This site asks a binder to cover exposed hydrophobic side chains while accommodating the charges around them. Leucine, valine and threonine on the target's strands lie among acidic and basic residues, and a charged group stripped of water generally needs a new polar partner.

The target is the E2 component of 2-oxoglutarate dehydrogenase (dihydrolipoamide succinyltransferase) from Alicyclobacillaceae, possibly just one domain of it. The binder is an antibody Fv. All structures and binding outcomes here are computed, and none has been measured.

Target sequence: MDVKLPQLGDTVQECLVTSWLKQIGDSVTEGDGLLEVTTDKVTIEVPAEHSGILKEQFVKVGDRVLTDQLIARIESLI

Starting design: VH: QVQLVQSGAEVKKPGSSVKVSCKVSGGTSSFIFINWVRQAPGQGLEWMGRIIPNHDITNYAQKFQGRVTITADESTSTAYMELSSLRSEDTAVYYCAREDFPTGETIWGQGTMVTVSS VL: DIQMTQSPSSLSASVGDRVTITCQASQDIVYYLNWYQHKPGKAPNLLISDATKLQTGVPSRFSGSGSGTHFTFTISSLQPEDIATYYCQHPYNADSQTFGQGTKLEIK

Predicted starting complex, target first:
Amino acid sequence: MDVKLPQLGDTVQECLVTSWLKQIGDSVTEGDGLLEVTTDKVTIEVPAEHSGILKEQFVKVGDRVLTDQLIARIESLI
Amino acid sequence: QVQLVQSGAEVKKPGSSVKVSCKVSGGTSSFIFINWVRQAPGQGLEWMGRIIPNHDITNYAQKFQGRVTITADESTSTAYMELSSLRSEDTAVYYCAREDFPTGETIWGQGTMVTVSS
Amino acid sequence: DIQMTQSPSSLSASVGDRVTITCQASQDIVYYLNWYQHKPGKAPNLLISDATKLQTGVPSRFSGSGSGTHFTFTISSLQPEDIATYYCQHPYNADSQTFGQGTKLEIK
Repeated sequence: MDVKLPQLGDTVQECLVTSWLKQIGDSVTEGDGLLEVTTDKVTIEVPAEHSGILKEQFVKVGDRVLTDQLIARIESLI
Repeated sequence: QVQLVQSGAEVKKPGSSVKVSCKVSGGTSSFIFINWVRQAPGQGLEWMGRIIPNHDITNYAQKFQGRVTITADESTSTAYMELSSLRSEDTAVYYCAREDFPTGETIWGQGTMVTVSS
Repeated sequence: DIQMTQSPSSLSASVGDRVTITCQASQDIVYYLNWYQHKPGKAPNLLISDATKLQTGVPSRFSGSGSGTHFTFTISSLQPEDIATYYCQHPYNADSQTFGQGTKLEIK
């Protein structure tokens, strides 16, 4: 399951990755915070939309990221 | 108005270290990136790394990982770049550049010549 | 790391000529590409951000276009003060904000 950065606000086009809240290999429950991103005004946690195992992180702390950019992959548990 | 003033030119021996300062004055943005870029004679621009003081985030180019340290002192509005284990190939002009987030507006320092000679 | 490859490495043109420089990224960078002008003895100067956005105070003869992996920088009518080296850069990766190798522009 690919995870993409959601639209964070009508005028927000980019943000900065400030922290990963889950690491590769971690178990993830739907609704868990995956990573923390910030704009010039607000810091937001990006939630997991699916349960599973975090398999890949496609961005790192310090990256600038856009709406709909691929950020992670979660592998479903059986 | 934003200005970046760098420390003066330095002559260094191989194996030593250099620490270049970059004093940032002016400006009203609370969210900035301070980048370090160098240019060796006859070569292009080379990004070395940057610091994001507001979040205490530092990133380094892989080529310089382990030799470069970038810091900031908010009380003096000064950023620093220290490069260790100097070689003759490190002879270059070193620039700091301040980028406002998210506008992308960028202001550069005047450059600091570092000469590494035996 | 993302590599930026410029063409040509050097270029000689006459005043009034249209000048075109290209930059190719090793990965899709959408439109996140900057163009810099660097004159000897001066700091680099950002001309264009995000492939097409002309910076304040930059003359309208400068323009940029492209997206994905293929980008173009154009000077519509070359002026004597445009002698410089021009660089593309992708500024958005945390640990790789690679510049192209540069294009040295001279006046005939």

H: and L: mark the binder's heavy and light chains, and residues without a prefix belong to the target. Numbering runs sequentially along each chain, without an antibody numbering scheme.

## Step 1: H:I57S and H:F101Y

One would expect the H:I57S, H:F101Y variant to bind about as tightly as the starting design. In CDR-H2, H:Ile57 covers Thr18 and Val61, whereas serine only grazes Val61. In CDR-H3, H:Phe101 lies against Glu14, Cys15, Leu16 and Thr39. Tyrosine keeps Leu16, meets Thr38 and Arg64, and hydrogen-bonds to Glu14 as the pose shifts. New polar contact may offset lost hydrophobic cover. The starting design stays the best design so far.

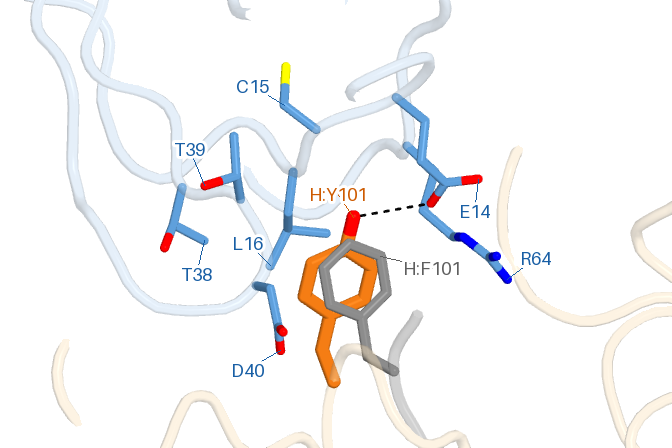
H:F101Y near Glu14, Leu16, Thr38 and Arg64, with the old side chain gray, the new one orange and target residues blue. The close-ups each come from a single predicted structure, whose polar contacts are dashed; only those that persist from model to model count as bonds in the text.

## Step 2: H:F33V

With H:F33V, affinity will probably decrease. The CDR-H1 ring of H:Phe33 touches both Leu16 and Arg64, while valine makes no lasting contact. Hydrogen bonds from H:Asn59 to the Val61 backbone and from L:Tyr92 to Glu14 also disappear. Valine seems too short to reach this surface, and it is dropped.

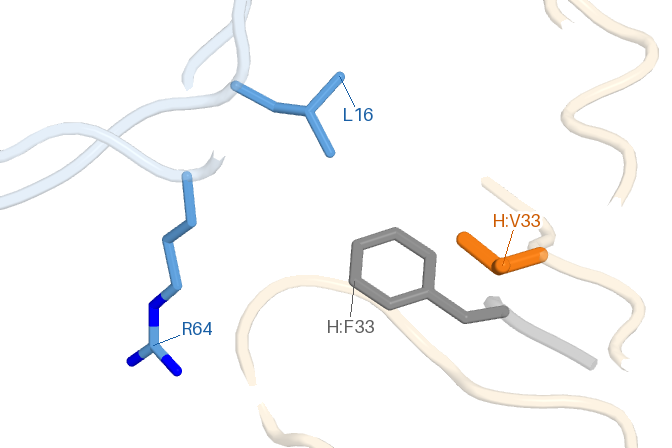
H:F33V beside Leu16 and Arg64.

## Step 3: L:P91A and L:D95T

The prediction is that L:P91A with L:D95T leaves binding about unchanged. Both lie in CDR-L3. Alanine gives up proline's faint contact with Arg64, and threonine loses the aspartate's salt bridge to Lys60. Meanwhile Arg64 switches its salt bridge from H:Glu99 to L:Asp50 and meets L:Tyr32, which may compensate. Neither substitution is kept.

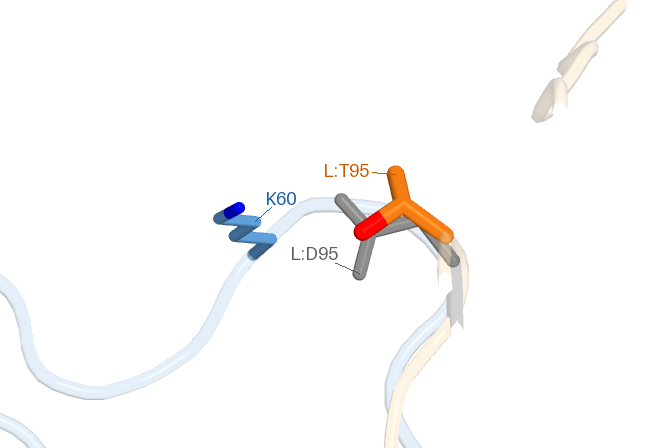
L:D95T beside Lys60.

## Step 4: H:F101I

If the binder carries H:F101I, it is predicted to bind far less strongly. No reliable pose emerges, so there are no new contacts to inspect. Isoleucine is hydrophobic, but it is branched and lacks the flat face that phenylalanine lays across Glu14, Cys15 and Leu16. Given the tolerance of tyrosine in step 1, an aromatic ring appears to matter. Phenylalanine stays.

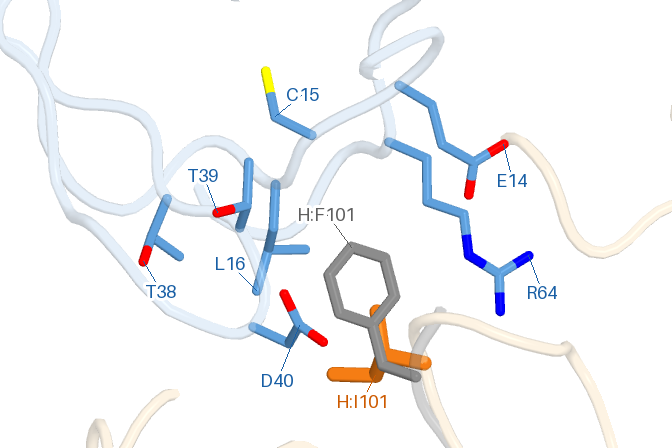
H:F101I with Glu14, Cys15, Leu16 and Thr39.

## Step 5: H:F101R and L:D95Q

Introducing H:F101R and L:D95Q is expected to lower binding sharply. The complex again cannot be placed with confidence. Arginine puts a flexible, charged chain where the ring covered Leu16, and glutamine removes the charge that paired with Lys60. Step 4 makes the missing ring the likelier cause, although this pair does not isolate it. Both are discarded.

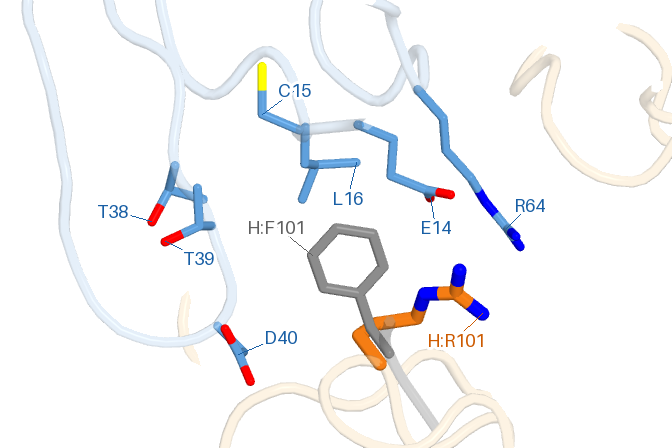
H:F101R, laid onto the earlier design's pose, near Glu14, Cys15, Leu16 and Thr39.

## Step 6: L:Y32I and L:A94H

The binder bearing L:Y32I and L:A94H is modelled to engage the target less tightly than the best design so far. In CDR-L1, isoleucine retains the tyrosine's contact with Leu66. L:Ala94 nestles against Lys60, Gly62 and Asp63, with a backbone hydrogen bond to Asp63. Histidine still bonds to Asp63 but leaves Gly62, and the backbone pairing of L:Tyr92 with Arg64 breaks. Added bulk may be lifting CDR-L3 off the strand. The pair is not kept.

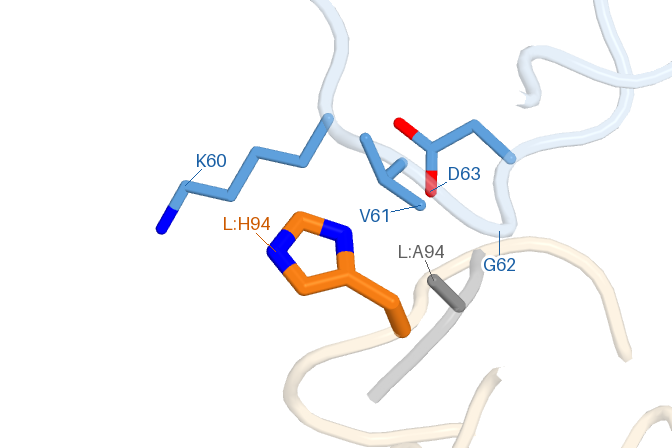
L:A94H with Lys60, Val61, Gly62 and Asp63.

## Step 7: L:Y92E

One would expect the L:Y92E variant to bind more weakly than the best design so far. L:Tyr92 rests against Glu14 and Arg64, hydrogen-bonding to the first and pairing backbones with the second. Glutamate forms a salt bridge with Arg64 but loses both bonds. The new ion pair apparently cannot repay that loss, perhaps because it also brings negative charge near Glu14. Tyrosine stays.

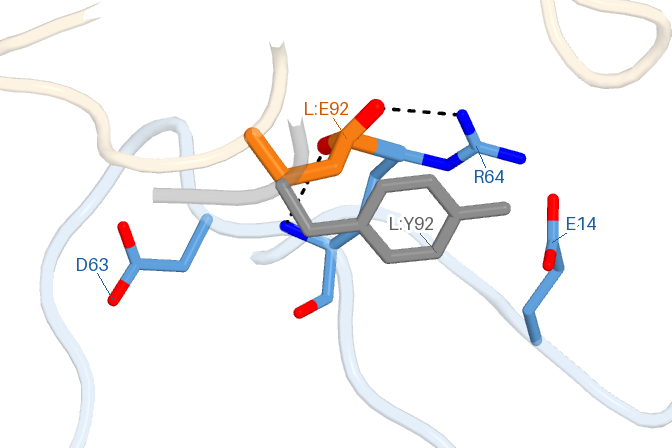
L:Y92E with Glu14, Asp63 and Arg64.

## Step 8: H:I52L

In the event of H:I52L, affinity will probably fall. H:Ile52 in CDR-H2 sits against Leu16, which leucine merely brushes. H:Phe31 also slips off Leu16, and H:Phe33 off Arg64. The two isomers differ in where they branch, so shape probably matters more here than hydrophobicity alone. Isoleucine is retained.

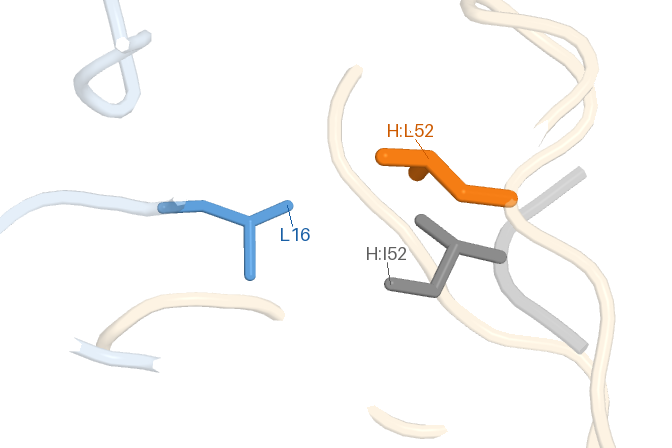
H:I52L beside Leu16.

## Step 9: H:F33D and H:F101P

The expectation is that H:F33D with H:F101P greatly weakens binding. No dependable pose is found. Both rings that covered Leu16 are gone, replaced by a carboxylate and by a proline that constrains the CDR-H3 backbone. Each position has already proved sensitive on its own, so either change could contribute. Neither is carried forward.

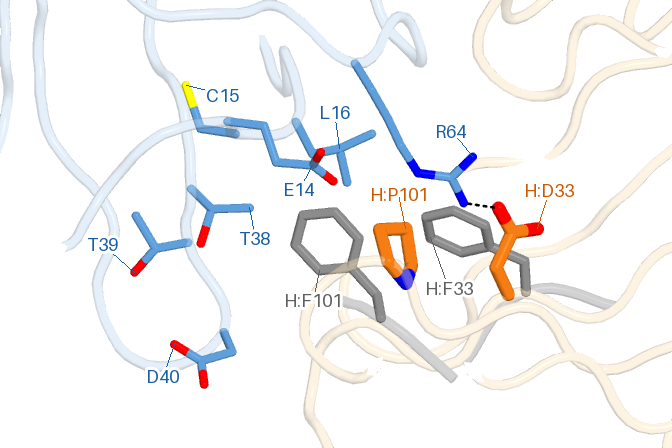
H:F101P and H:F33D near Glu14, Cys15, Leu16 and Arg64.

## Step 10: H:R50Q and L:Y92I

Given H:R50Q and L:Y92I, the binder is predicted to hold the target less strongly. H:Arg50 in CDR-H2 hydrogen-bonds to the Gly62 backbone, which the shorter glutamine hardly reaches, and the H:Asn59 bond to Val61 goes too. Isoleucine touches Arg64 but loses the tyrosine's bonds to Glu14 and the Arg64 backbone. Removing a positive charge from beside Arg64 seems not to make up for the lost hydrogen bonds. Both are set aside.

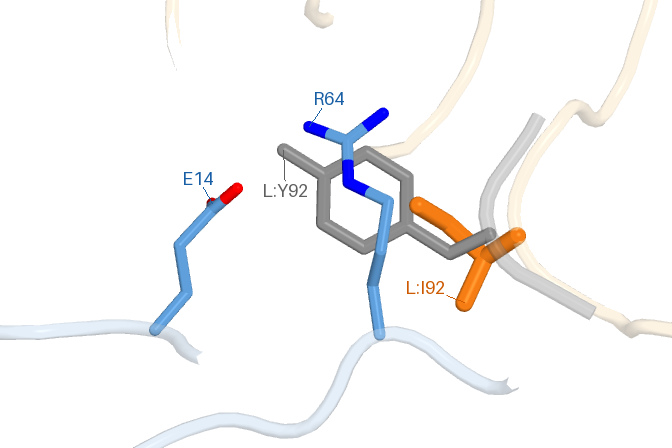
L:Y92I with Glu14 and Arg64.

## Step 11: L:A94V and L:D95N

Introducing L:A94V and L:D95N should lower binding, by prediction. Valine preserves the backbone bond to Asp63 but loses alanine's close fit against it. Asparagine still touches Lys60, without a salt bridge. As in step 6, a larger residue at L:94 comes with loss of the backbone pairing between L:Tyr92 and Arg64. Crowding, lost charge or both could be responsible, and the pair is dropped.

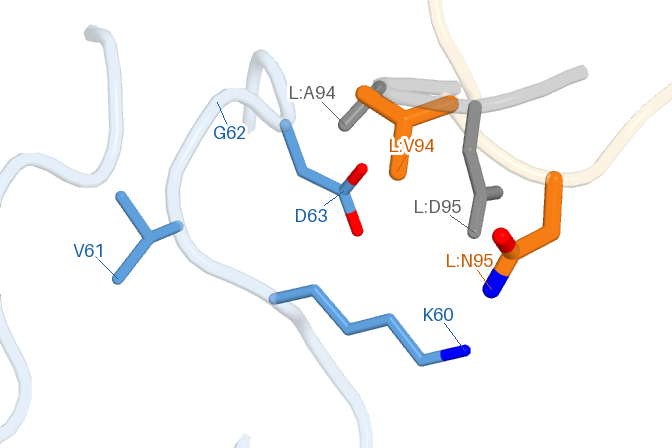
L:A94V and L:D95N with Lys60, Val61, Gly62 and Asp63.

## Step 12: L:A94T

The binder bearing L:A94T is expected to engage the target less tightly than the best design so far. Threonine touches only Gly62, losing Lys60 and the backbone bond to Asp63, while L:Tyr92 lets go of Glu14. This single substitution supports what the histidine and valine variants suggested: the position seems to need a small side chain so that the backbones can approach. Alanine stays.

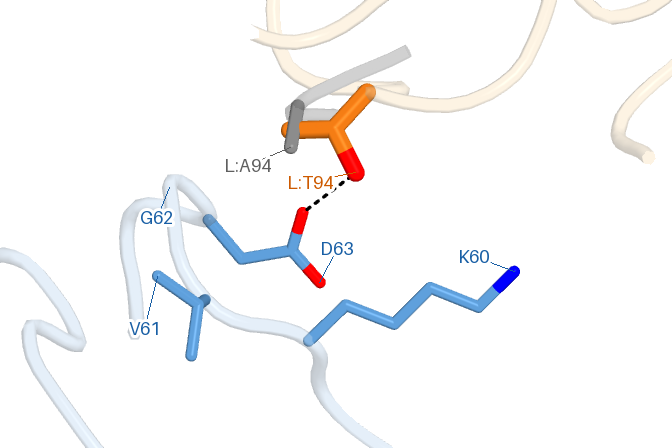
L:A94T with Lys60, Val61, Gly62 and Asp63.

## Step 13: H:R50K and H:E99V

One would expect the H:R50K, H:E99V variant to bind more weakly than the best design so far. Lysine preserves the hydrogen bond to the Gly62 backbone. In CDR-H3, valine cannot replace the salt bridge from H:Glu99 to Arg64, and H:Ile57 also loses Thr18. Unlike in step 3, no other acid takes over at Arg64, which may explain the decline. Neither is kept.

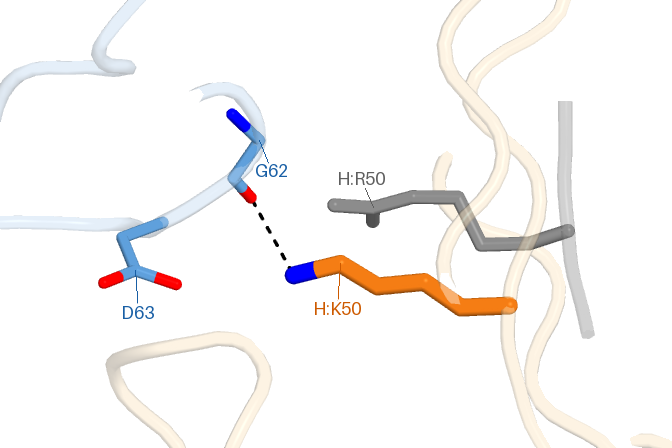
H:R50K beside Gly62 and Asp63.

## Step 14: H:P102S and L:P91I

With H:P102S and L:P91I, affinity will probably increase. H:Pro102 in CDR-H3 simply rests against Asp40, whereas serine hydrogen-bonds to it. Isoleucine, like the proline before it, only skims Arg64. L:Tyr32 now meets Arg64 and takes over the Glu14 hydrogen bond from L:Tyr92, although H:Ile52 loses Leu16. The gain could come from the serine or from resettled light-chain loops. Both are carried forward in the new best design so far.

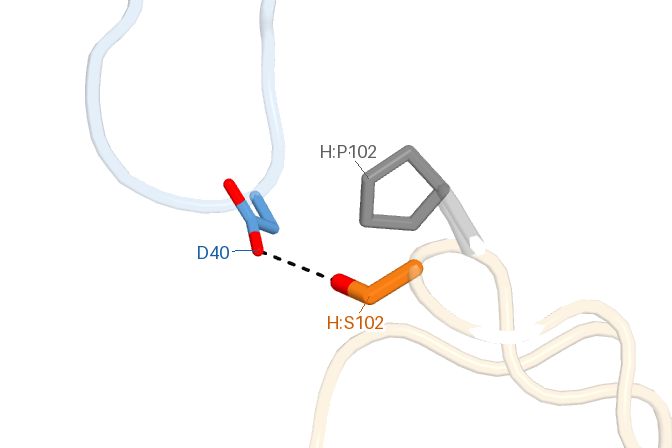
H:P102S beside Asp40.

## Step 15: H:F31I

The prediction is that H:F31I strengthens binding. In CDR-H1, phenylalanine spreads over Leu16, Thr38, Thr39 and Asp40, and isoleucine keeps just the threonines. However, H:Ile52 returns to Leu16 and H:Phe101 gains contact with Glu14. The smaller side chain may let its neighbors seat better, even as it covers less itself. This becomes the best design so far.

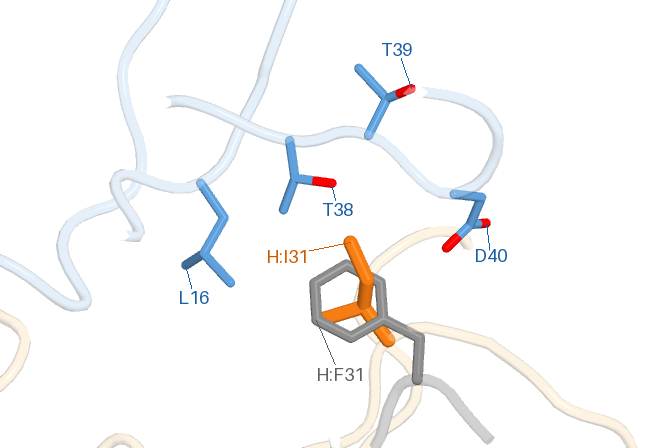
H:F31I with Leu16, Thr38, Thr39 and Asp40.

## Step 16: H:I31P and L:I91K

If the binder receives H:I31P and L:I91K, it is predicted to bind less strongly. Proline leaves Thr38 and Thr39 for Asp40, and lysine has no stable target contact. H:Ser102 loses its bond to Asp40, H:Phe101 leaves Glu14, and Arg64 again trades H:Glu99 for L:Asp50. A stiffened CDR-H1 or an extra positive charge near Arg64 could be the cause. Both isoleucines stay.

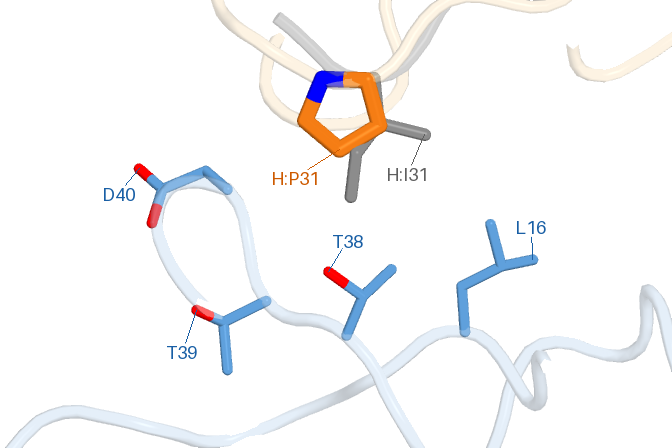
H:I31P with Leu16, Thr38, Thr39 and Asp40.

## Step 17: H:S30R and H:H55F

Introducing H:S30R and H:H55F is expected to raise binding. H:Ser30 in CDR-H1 scarcely reaches Asp40. Arginine extends along Lys41 and Val42 and hydrogen-bonds to Thr38, Thr43 and the Thr39 backbone. In CDR-H2, phenylalanine covers Thr18 and Thr38 as histidine did, with a less polar ring. The H:Ser102 bond to Asp40 becomes a simple contact, and the L:Tyr32 bond to Glu14 disappears. Arginine's network is the more visible explanation, but its share is not isolated. Both join the best design so far.

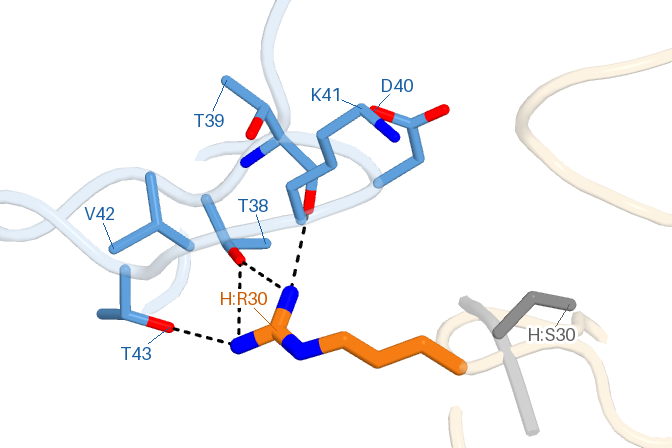
H:S30R with Thr38, Thr39, Asp40, Lys41, Val42 and Thr43.

## Step 18: L:D95R

The binder bearing L:D95R is modelled to engage the target less tightly than the best design so far. Aspartate forms a salt bridge with Lys60, while arginine finds no lasting partner, and L:Ala94 loses some contact with Asp63. Since neutral threonine was tolerated in step 3, facing Lys60 with a like charge may cost more than simply losing the bridge. Aspartate stays.

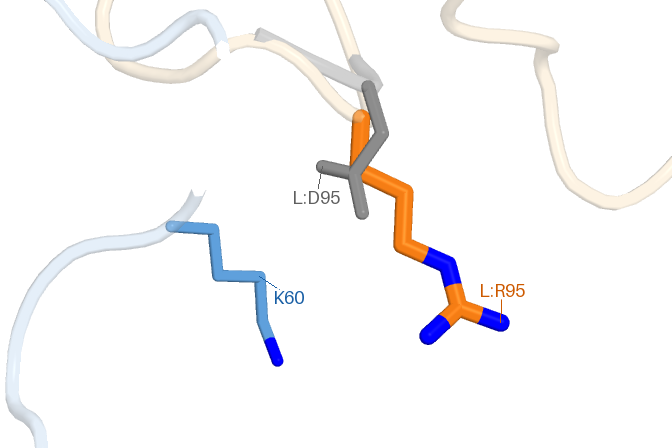
L:D95R beside Lys60.

## What the predictions favor

The best design overall comes from step 17 and carries H:S30R, H:F31I, H:H55F, H:P102S and L:P91I. It is predicted to bind far better than the start, with a confidently modelled interface.

Final design: VH: QVQLVQSGAEVKKPGSSVKVSCKVSGGTSRIIFINWVRQAPGQGLEWMGRIIPNFDITNYAQKFQGRVTITADESTSTAYMELSSLRSEDTAVYYCAREDFSTGETIWGQGTMVTVSS VL: DIQMTQSPSSLSASVGDRVTITCQASQDIVYYLNWYQHKPGKAPNLLISDATKLQTGVPSRFSGSGSGTHFTFTISSLQPEDIATYYCQHIYNADSQTFGQGTKLEIK

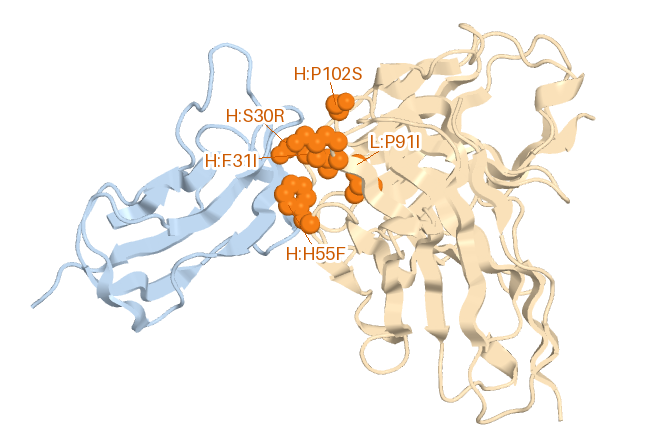
The whole final complex, with the target pale blue, the binder pale orange and side chains that differ from the start as orange spheres.

The predictions favor hydrophobic cover over Leu16, with aromatic rings at H:101 and H:33 and isoleucine at H:52. Beside these, H:Ile31 suits Thr38 better than phenylalanine does, and H:Phe55 and H:Ile57 cover Thr18. Toward Asp40, the favored design places a small polar H:Ser102 and a long hydrogen-bond donor, H:Arg30, that reaches Thr38, Thr39 and Thr43. Each of those arrived with a second substitution, so their individual value is uncertain.

From Lys60 to Arg64, the models favor backbone hydrogen bonds from H:Arg50, H:Asn59 and a small L:Ala94, together with acidic partners: H:Glu99 for Arg64 and, less strictly, L:Asp95 for Lys60. Tyrosine fares best among the residues tried at L:92, although it is not among the final design's main contacts.

The changes to avoid, on these predictions, are removing the ring at H:101 or H:33, enlarging L:94, placing positive charge opposite Lys60, and giving up established hydrogen bonds for a new salt bridge.